# Mutational analysis of a minibinder against isopentenyl-diphosphate Delta-isomerase

The starting design was a 64-residue minibinder with three helices, modelled against isopentenyl-diphosphate Delta-isomerase, an enzyme of isoprenoid biosynthesis. All structures and effects on binding described here were computed, and none was measured experimentally.

Target sequence: MQQIGTDYVATPRGASEHVVLLDGADLPIGTAEKLDAHRQGLKHLAISVIVRDGAGRWLLQRRAAGKYHSGGLWTNTCCSHPRPGEAVPAAAARRLVEEMGIACPLELAFVTTYRAAVEPDLIEHEVVHVFLGTYDGAISPDPDEVDAWRWVAVAELVEDIDARPDAYTVWFRHYVADFLDKMTD

Starting design: MTEQQRILIYAVLDLMAQYGPESERARAAARSLMATQIFYAPDGRPATYDELYELVLREYRRRR

This is the structural model for those sequences.
């Protein structure tokens, strides 16, 4: 049985959260505390996950009201930030387990950059790696981060975003609008 | 062990470190490994839940 290697890094509970800052060529140039990066609109590394079931339905979450931005909005399965020194695929898997209780294989679907105001004083400026997973089992969300979840057929999702765009996060609307073909079979 | 298997094991270990290995959240995460059907016993059959949980718990104990 193979030993788990040295690239595993446990983060202590309650540690200040830092993100990896990127330059104009998307190369790492340092780190910053998460809230500070968003207050200044600094470009940083991010991940998003979309989990699909065997019928091709997508697992959405509704962000808990207490999240520092976009609380109460529907979005993809999870999104977050790699820690300094953490591999991007490892960050995606870790956060999916933490937010939704799902450990499933993930594959990179695309990388995109977006910049958007998410609160009057917070800007998301991210190079986001978007992963797909397949999973049909039970959902075990963290109630501090997620207050609802649902499986949705893609055609119904597209119609609902058109009818009620303000119910969805800015980044998820962009994924559906610009990258739908990369997230469907 | 493949890189995908290692990444999934590490994600469950991280949750165990946050909440304790016997917490409902850690057990639920371990159950989700079973649903993936990518873990196998040495004889080639799919691993059981108990086999996977013991693997993850053994690695958790080794790292404390």
């Amino acid at each position: 049985m193979q030993q788990i290697g040295t690239d595993y890094v446990a983060t202590p509970r309650g540690a200040s959260e830092h993100v990896v800052l990127l330059d104009g060529a998307d190369l790492p140039i340092g780190t910053a505390e998460k809230l500070d990066a968003h207050r200044q609109g600094l470009k940083h590394l991010a991940i998003s996950v979309i989990v699909r079931d065997g019928a091709g339905r997508w697992l959405l979450q509704r962000r808990a009201a207490g999240k520092y931005h976009s609380g109460g909005l529907w979005t993809n399965t999870c999104c977050s930030h790699p820690r300094p020194g953490e591999a991007v695929p490892a960050a995606a898997a870790r956060r999916l387990v933490e937010e939704m209780g799902i450990a499933c294989p993930l594959e990179l679907a695309f990388v995109t950059t977006y910049r958007a105001a998410v609160e009057p004083d917070l800007i998301e400026h991210e190079v986001v790696h978007v992963f797909l997973g397949t999973y049909d089992g039970a959902i075990s969300p963290d109630p501090d981060e997620v207050d609802a979840w649902r499986w949705v057929a893609v055609a119904e999702l597209v119609e609902d975003i058109d009818a009620r765009p303000d119910a969805y996060t800015v980044w998820f609307r962009h994924y559906v609008a610009d990258f739908l073909d990369k997230m469907t079979d | 062990m493949t890189e995908q298997q290692r990444i999934l094991i590490y994600a469950v270990l991280d949750l165990m470190a946050q909440y304790g290995p016997e917490s409902e959240r850690a057990r639920a995460a371990a159950r989700s490994l079973m649903a993936t059907q990518i873990f196998y016993a040495p004889d080639g059959r799919p691993a059981t839940y108990d086999e996977l949980y013991e693997l993850v718990l053994r690695e958790y104990r080794r790292r404390r």

Binder helix 1 laid Ile7, Ala11 and Leu15 along a target helix bearing Pro89, Ala93, Val97 and Glu98, while binder Leu8 rested against the target's Ala103–Pro105 loop. Helix 2 met the same loop through Ser32, Leu33 and Thr36, and its Arg25 reached target Glu98, Ser140 and Asp142. Parts of helices 1 and 3 lay against the target's N-terminal segment.

Each trial introduced a mutation into the best design so far, called the reference, and was compared with it.

## The end of helix 1

In trial 1, p.Tyr19Arg greatly increased predicted affinity. Binder Tyr19 had only grazed target Arg13 and Asp142, whereas arginine formed a salt bridge with Asp142. A long, positively charged side chain apparently suited this acidic loop residue, and the mutant became the reference.

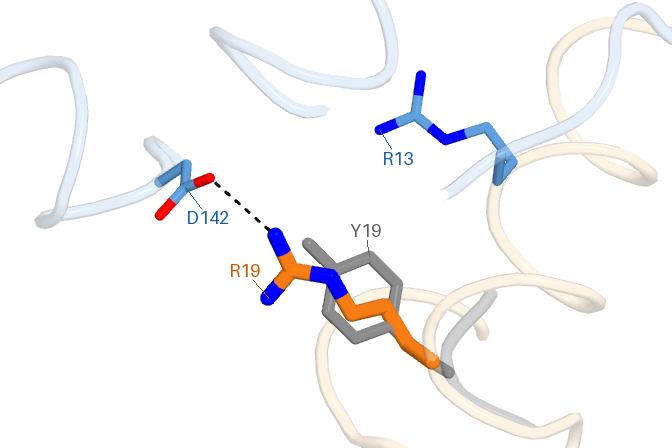
Binder p.Tyr19Arg with target Arg13 and Asp142, showing the old side chain in gray, the new one in orange and target residues in blue. The close-ups each come from a single predicted structure, whose polar contacts are dashed; the text goes by what most predictions agree on, which may be fewer bonds.

## Near the target's N-terminus

Trial 2, p.Glu51Gly, weakened predicted binding and was discarded. In binder helix 3, Glu51 had made marginal contact with target Met1, and glycine made no lasting contact. Binder Ala35 gained contact with target Tyr135, but binder Arg63 lost a hydrogen bond to the backbone of target Tyr8. Glycine's flexibility may have loosened the helix.

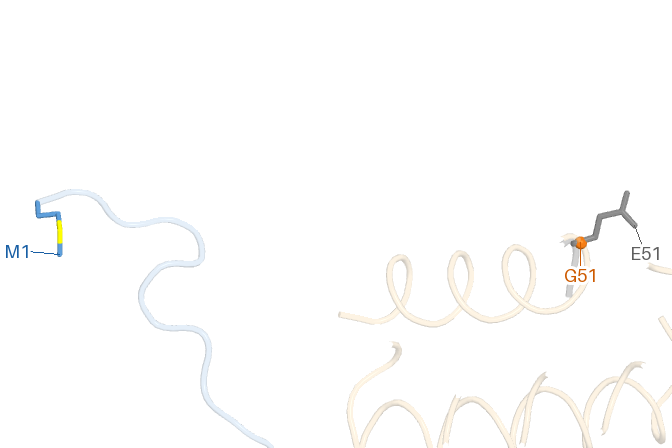
Binder p.Glu51Gly beside target Met1.

With p.Ala41Thr in trial 3, predicted affinity decreased, so alanine stayed. This binder loop position lost its faint contact with target Met1, and binder Met1, Ile9 and Tyr10 all lost contact with target Ile4. The branched threonine may have altered how the loop accommodated the target's N-terminal segment.

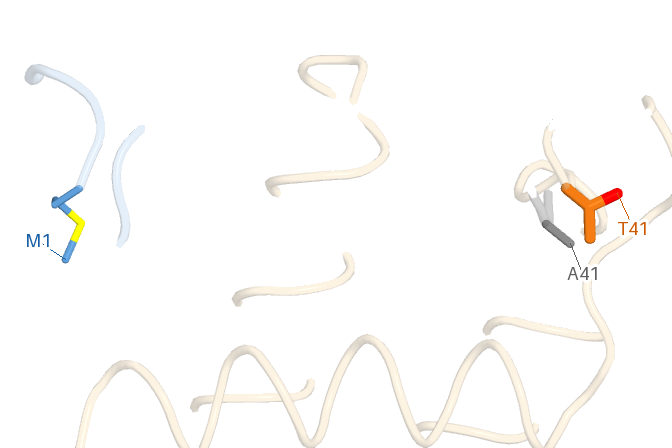
Binder p.Ala41Thr beside target Met1.

## Along the target helix

In trial 4, p.Gln18Arg left predicted affinity about the same and was not retained. On binder helix 1, a hydrogen bond to target Glu98 gave way to a salt bridge, and a backbone hydrogen bond formed with target Arg13. Binder Arg19 also paired with Glu98. These gains were possibly offset by the new arginine's proximity to target Arg83 and Arg95 and by lost contacts with target Ile4.

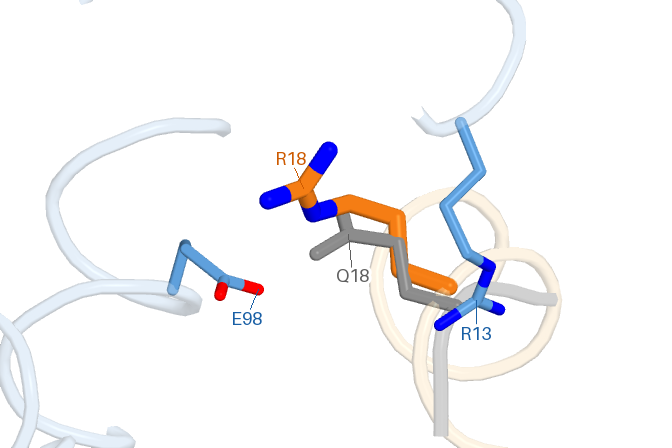
Binder p.Gln18Arg with target Arg13 and Glu98.

The mutation in trial 5, p.Leu15Val, was expected neither to help nor to hurt, and the reference stood. Valine preserved this helix 1 position's contacts with target Val97 and Glu98, suggesting that a smaller hydrophobic side chain sufficed. Contacts lost elsewhere, with target Ile4, Tyr8 and Pro105, carried no evident net cost.

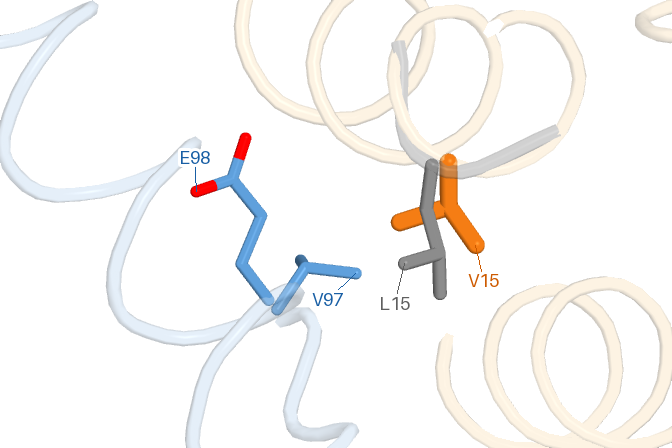
Binder p.Leu15Val with target Val97 and Glu98.

Trial 6 introduced p.Ile7Phe, and predicted binding was weaker. Phenylalanine maintained contact with target Pro89 and also reached Ala90, but binder Leu15 lost contact with target Glu98. The bulky ring may have shifted the seating of helix 1. Isoleucine was kept.

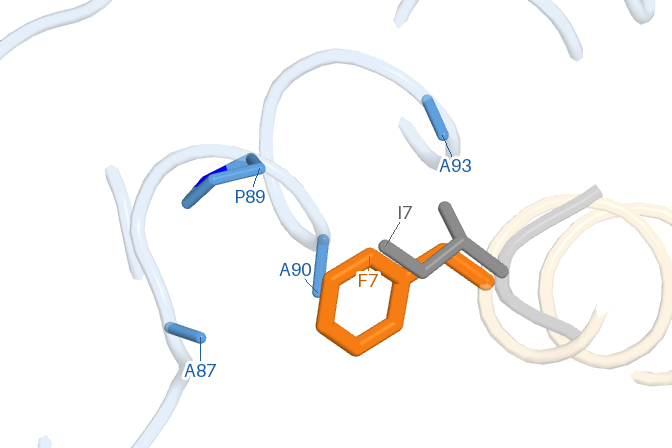
Binder p.Ile7Phe with target Ala87, Pro89, Ala90 and Ala93.

## Helix 2 and the target strand

In trial 7, p.Ala35Gln strengthened predicted binding. Binder Ala35 had scarcely reached Tyr135 on a target strand, whereas glutamine formed a hydrogen bond with it. The longer side chain and its amide probably turned a marginal contact into a useful polar one. The new reference carried p.Tyr19Arg + p.Ala35Gln.

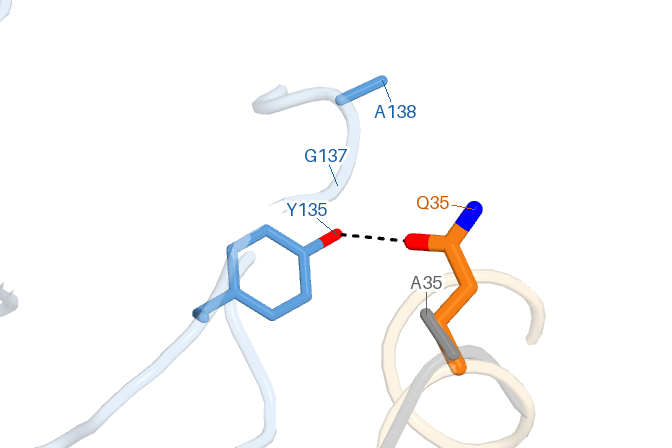
Binder p.Ala35Gln with target Tyr135, Gly137 and Ala138.

## The contact face of helix 1

Trial 8 repeated p.Gln18Arg on this reference, and predicted binding was essentially unchanged. Binder Arg18 and Arg19 formed salt bridges with target Glu98, replacing the glutamine's hydrogen bond and packing. Repulsion from target Arg83 and Arg95 again plausibly cancelled the benefit, and Gln18 remained.

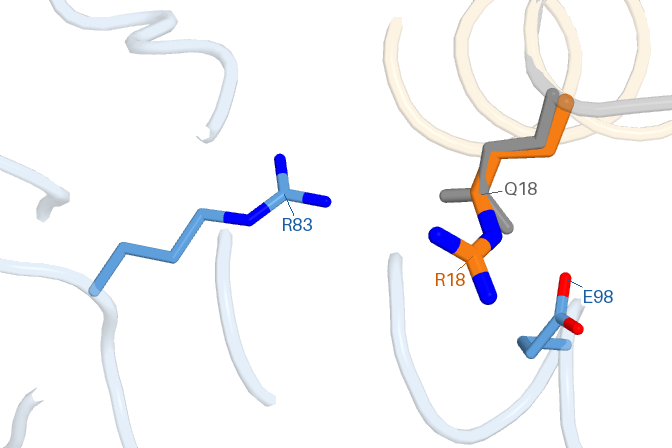
Binder p.Gln18Arg with target Arg83 and Glu98.

In trial 9, p.Asp14Ala made little difference to predicted affinity and was not adopted. The binder lost a hydrogen bond to target Tyr8 and a salt bridge with target Arg83, and its Gln18 disengaged from target Glu98. Alanine nevertheless sat against target Tyr8 and Arg94 and removed a negative charge near Glu98. That relief may have balanced the lost bonds.

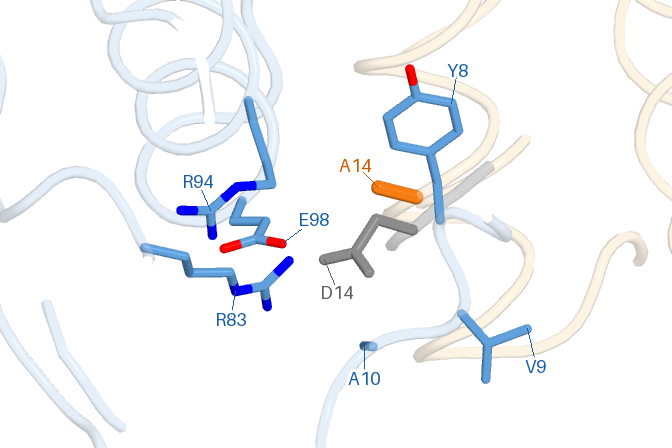
Binder p.Asp14Ala with target Tyr8, Arg83, Arg94 and Glu98.

The p.Leu8Gly mutation of trial 10 was expected to hurt binding and was rejected. Binder Leu8 had covered target Ala103, Cys104 and Pro105, none of which glycine engaged. Binder Thr36 and Gln37 found new contacts, but Thr36 left target Pro105 and binder Gln35 lost its hydrogen bond to target Tyr135. The rearrangement apparently could not replace leucine's hydrophobic bulk.

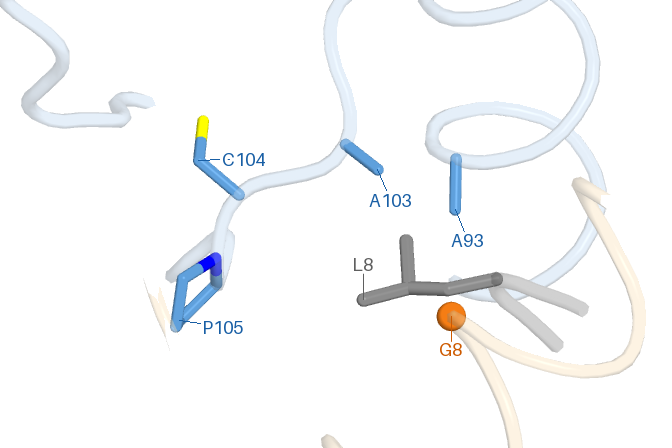
Binder p.Leu8Gly with target Ala93, Ala103, Cys104 and Pro105.

## The binder loop and helix 3

In trial 11, p.Tyr40Glu decreased predicted affinity, and tyrosine was retained. Neither residue at this binder loop position contacted the target consistently, and the only change was an added contact between binder Ile7 and target Ala90. The contacts did not explain the result.

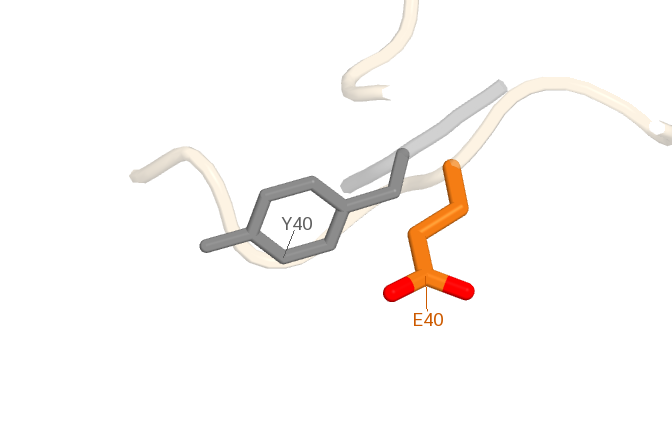
Binder p.Tyr40Glu, with no target residue near enough to be drawn.

After p.Arg63Gln in trial 12, predicted binding stayed about level, and the reference was kept. Near the end of binder helix 3, arginine had brushed target Tyr8, and glutamine made similarly faint contact with Thr6 and Tyr8. The position appeared peripheral.

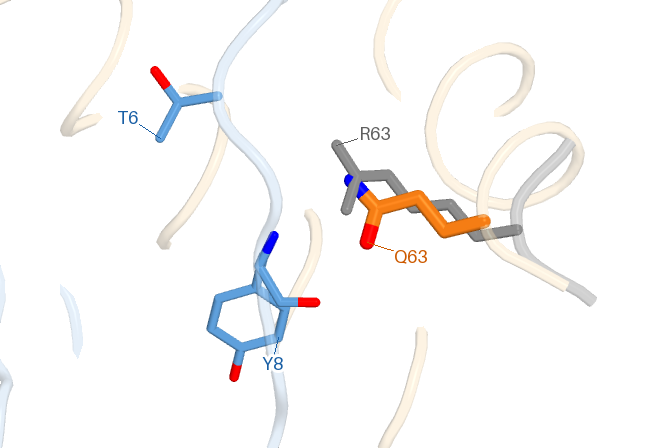
Binder p.Arg63Gln with target Thr6 and Tyr8.

## The target's Asp142 loop

Trial 13, p.Arg19Glu, gave weaker predicted binding and was discarded. The binder's salt bridge with target Asp142 was replaced by neighbouring negative charges. Losing that attraction probably outweighed a new hydrogen bond from binder Thr36 to the backbone of target Ala103.

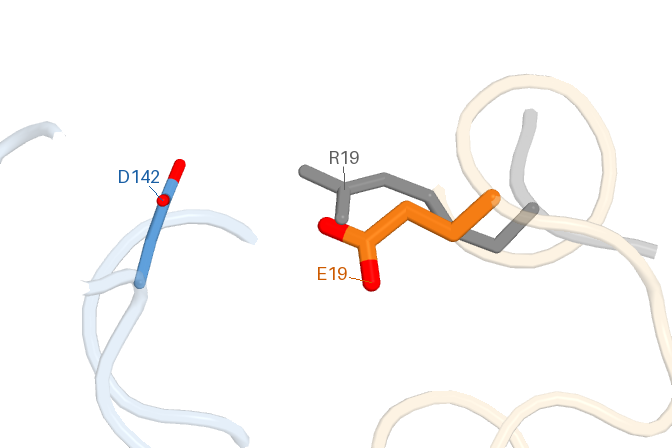
Binder p.Arg19Glu beside target Asp142.

With p.Arg25Tyr in trial 14, predicted affinity decreased, so arginine stayed. From binder helix 2, Arg25 had donated hydrogen bonds to the backbone of target Glu98 and Ser140 while lying against Asp142. Tyrosine instead leaned on target Pro143. New contacts from binder Ser32 to target Gly101 and binder Leu55 to target Met1 apparently did not make up for arginine's bridging of backbone carbonyls.

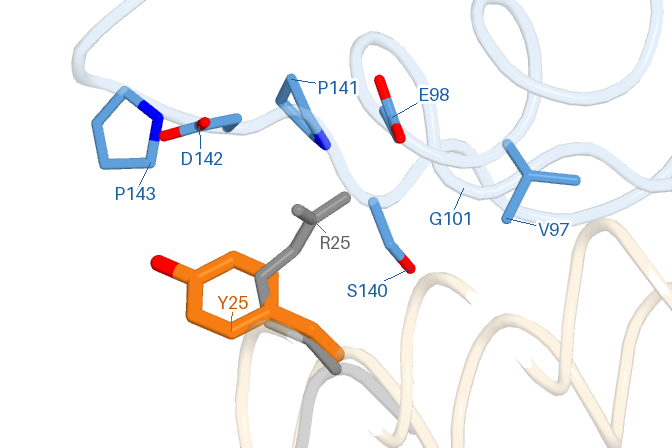
Binder p.Arg25Tyr with target Glu98, Ser140, Asp142 and Pro143.

## Across the length of helix 1

In trial 15, p.Ile7Glu made predicted binding much weaker and was rejected. Like phenylalanine, glutamate touched target Ala90 as well as Pro89, and binder Gln35 gained packing against target Tyr135. The likely cost lay in drawing a charged group out of water onto a nonpolar patch.

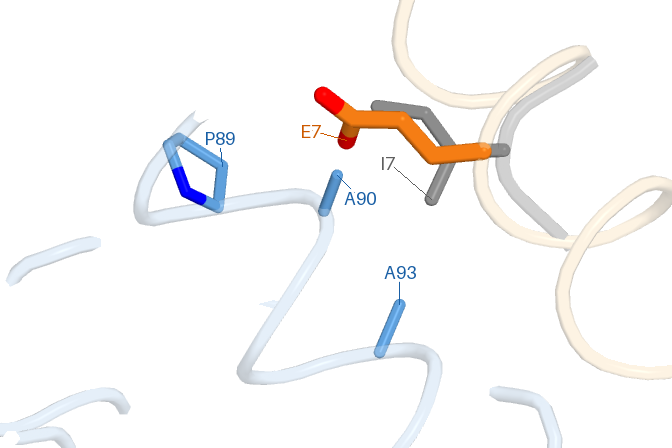
Binder p.Ile7Glu with target Pro89, Ala90 and Ala93.

Trial 16, the reversion p.Arg19Tyr, greatly decreased predicted affinity, and Arg19 remained. The salt bridge gave way to glancing contacts with target Arg13 and Asp142, and gains elsewhere with target Gln3, Ile4 and Ala90 did not compensate. This supported the value of the salt bridge, although the contacts did not explain why tyrosine cost more than glutamate.

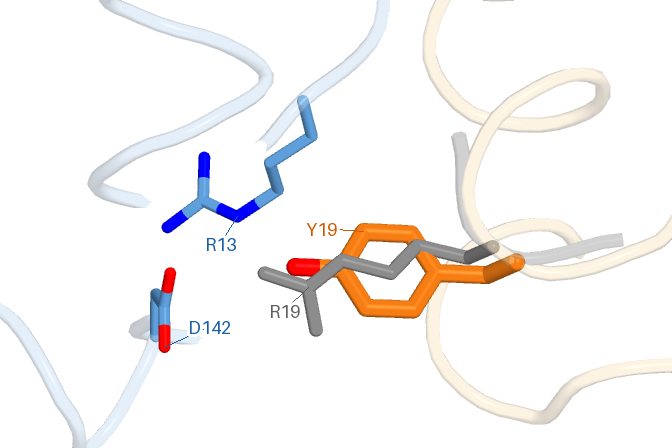
Binder p.Arg19Tyr with target Arg13 and Asp142.

In trial 17, p.Asp14Glu was expected to hurt binding and was not kept. Glutamate preserved the salt bridge with target Arg83 and the contact with Arg94, but remained near the like charge of Glu98. The hydrogen bond to target Tyr8 disappeared, as did binder Tyr10's contact with that residue. Unlike alanine, glutamate thus seemed to sacrifice Tyr8 contacts without relieving repulsion.

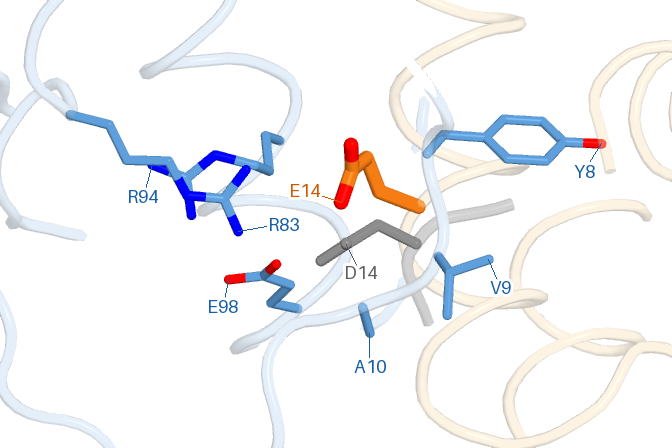
Binder p.Asp14Glu with target Tyr8, Arg83, Arg94 and Glu98.

## The complete interface

The best design was p.Tyr19Arg + p.Ala35Gln. Its predicted binding was much stronger than that of the starting design, and its interface was modelled with confidence.

Final design: MTEQQRILIYAVLDLMAQRGPESERARAAARSLMQTQIFYAPDGRPATYDELYELVLREYRRRR

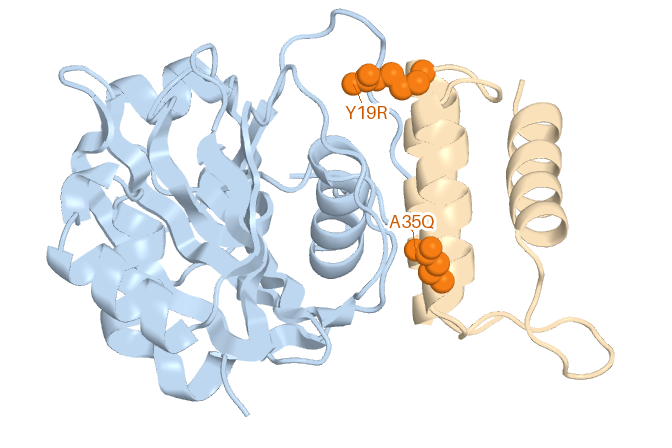
The final complex, with the target in pale blue, the binder in pale orange and the side chains of p.Tyr19Arg + p.Ala35Gln as orange spheres.

The predictions favored a hydrophobic face on binder helix 1, with isoleucine at position 7 against target Pro89 and leucine at position 8 against the target's Ala103–Pro105 loop. Position 15 accepted leucine or valine. Around this face, they favored long polar side chains: binder Arg19 pairing with target Asp142, binder Arg25 bonding to the target backbone at Glu98 and Ser140, and binder Gln35 bonding to target Tyr135.

Binder positions 14 and 18 faced mixed charges, where a salt bridge brought no clear predicted advantage. Aspartate or alanine served at 14, and glutamine or arginine at 18. The predictions argued against negative charge or aromatic bulk at 7 and 19, tyrosine at 25, glutamate at 14, and glycine at helical positions 8 and 51. They also favored keeping binder loop residues Tyr40 and Ala41, despite how little these contacted the target.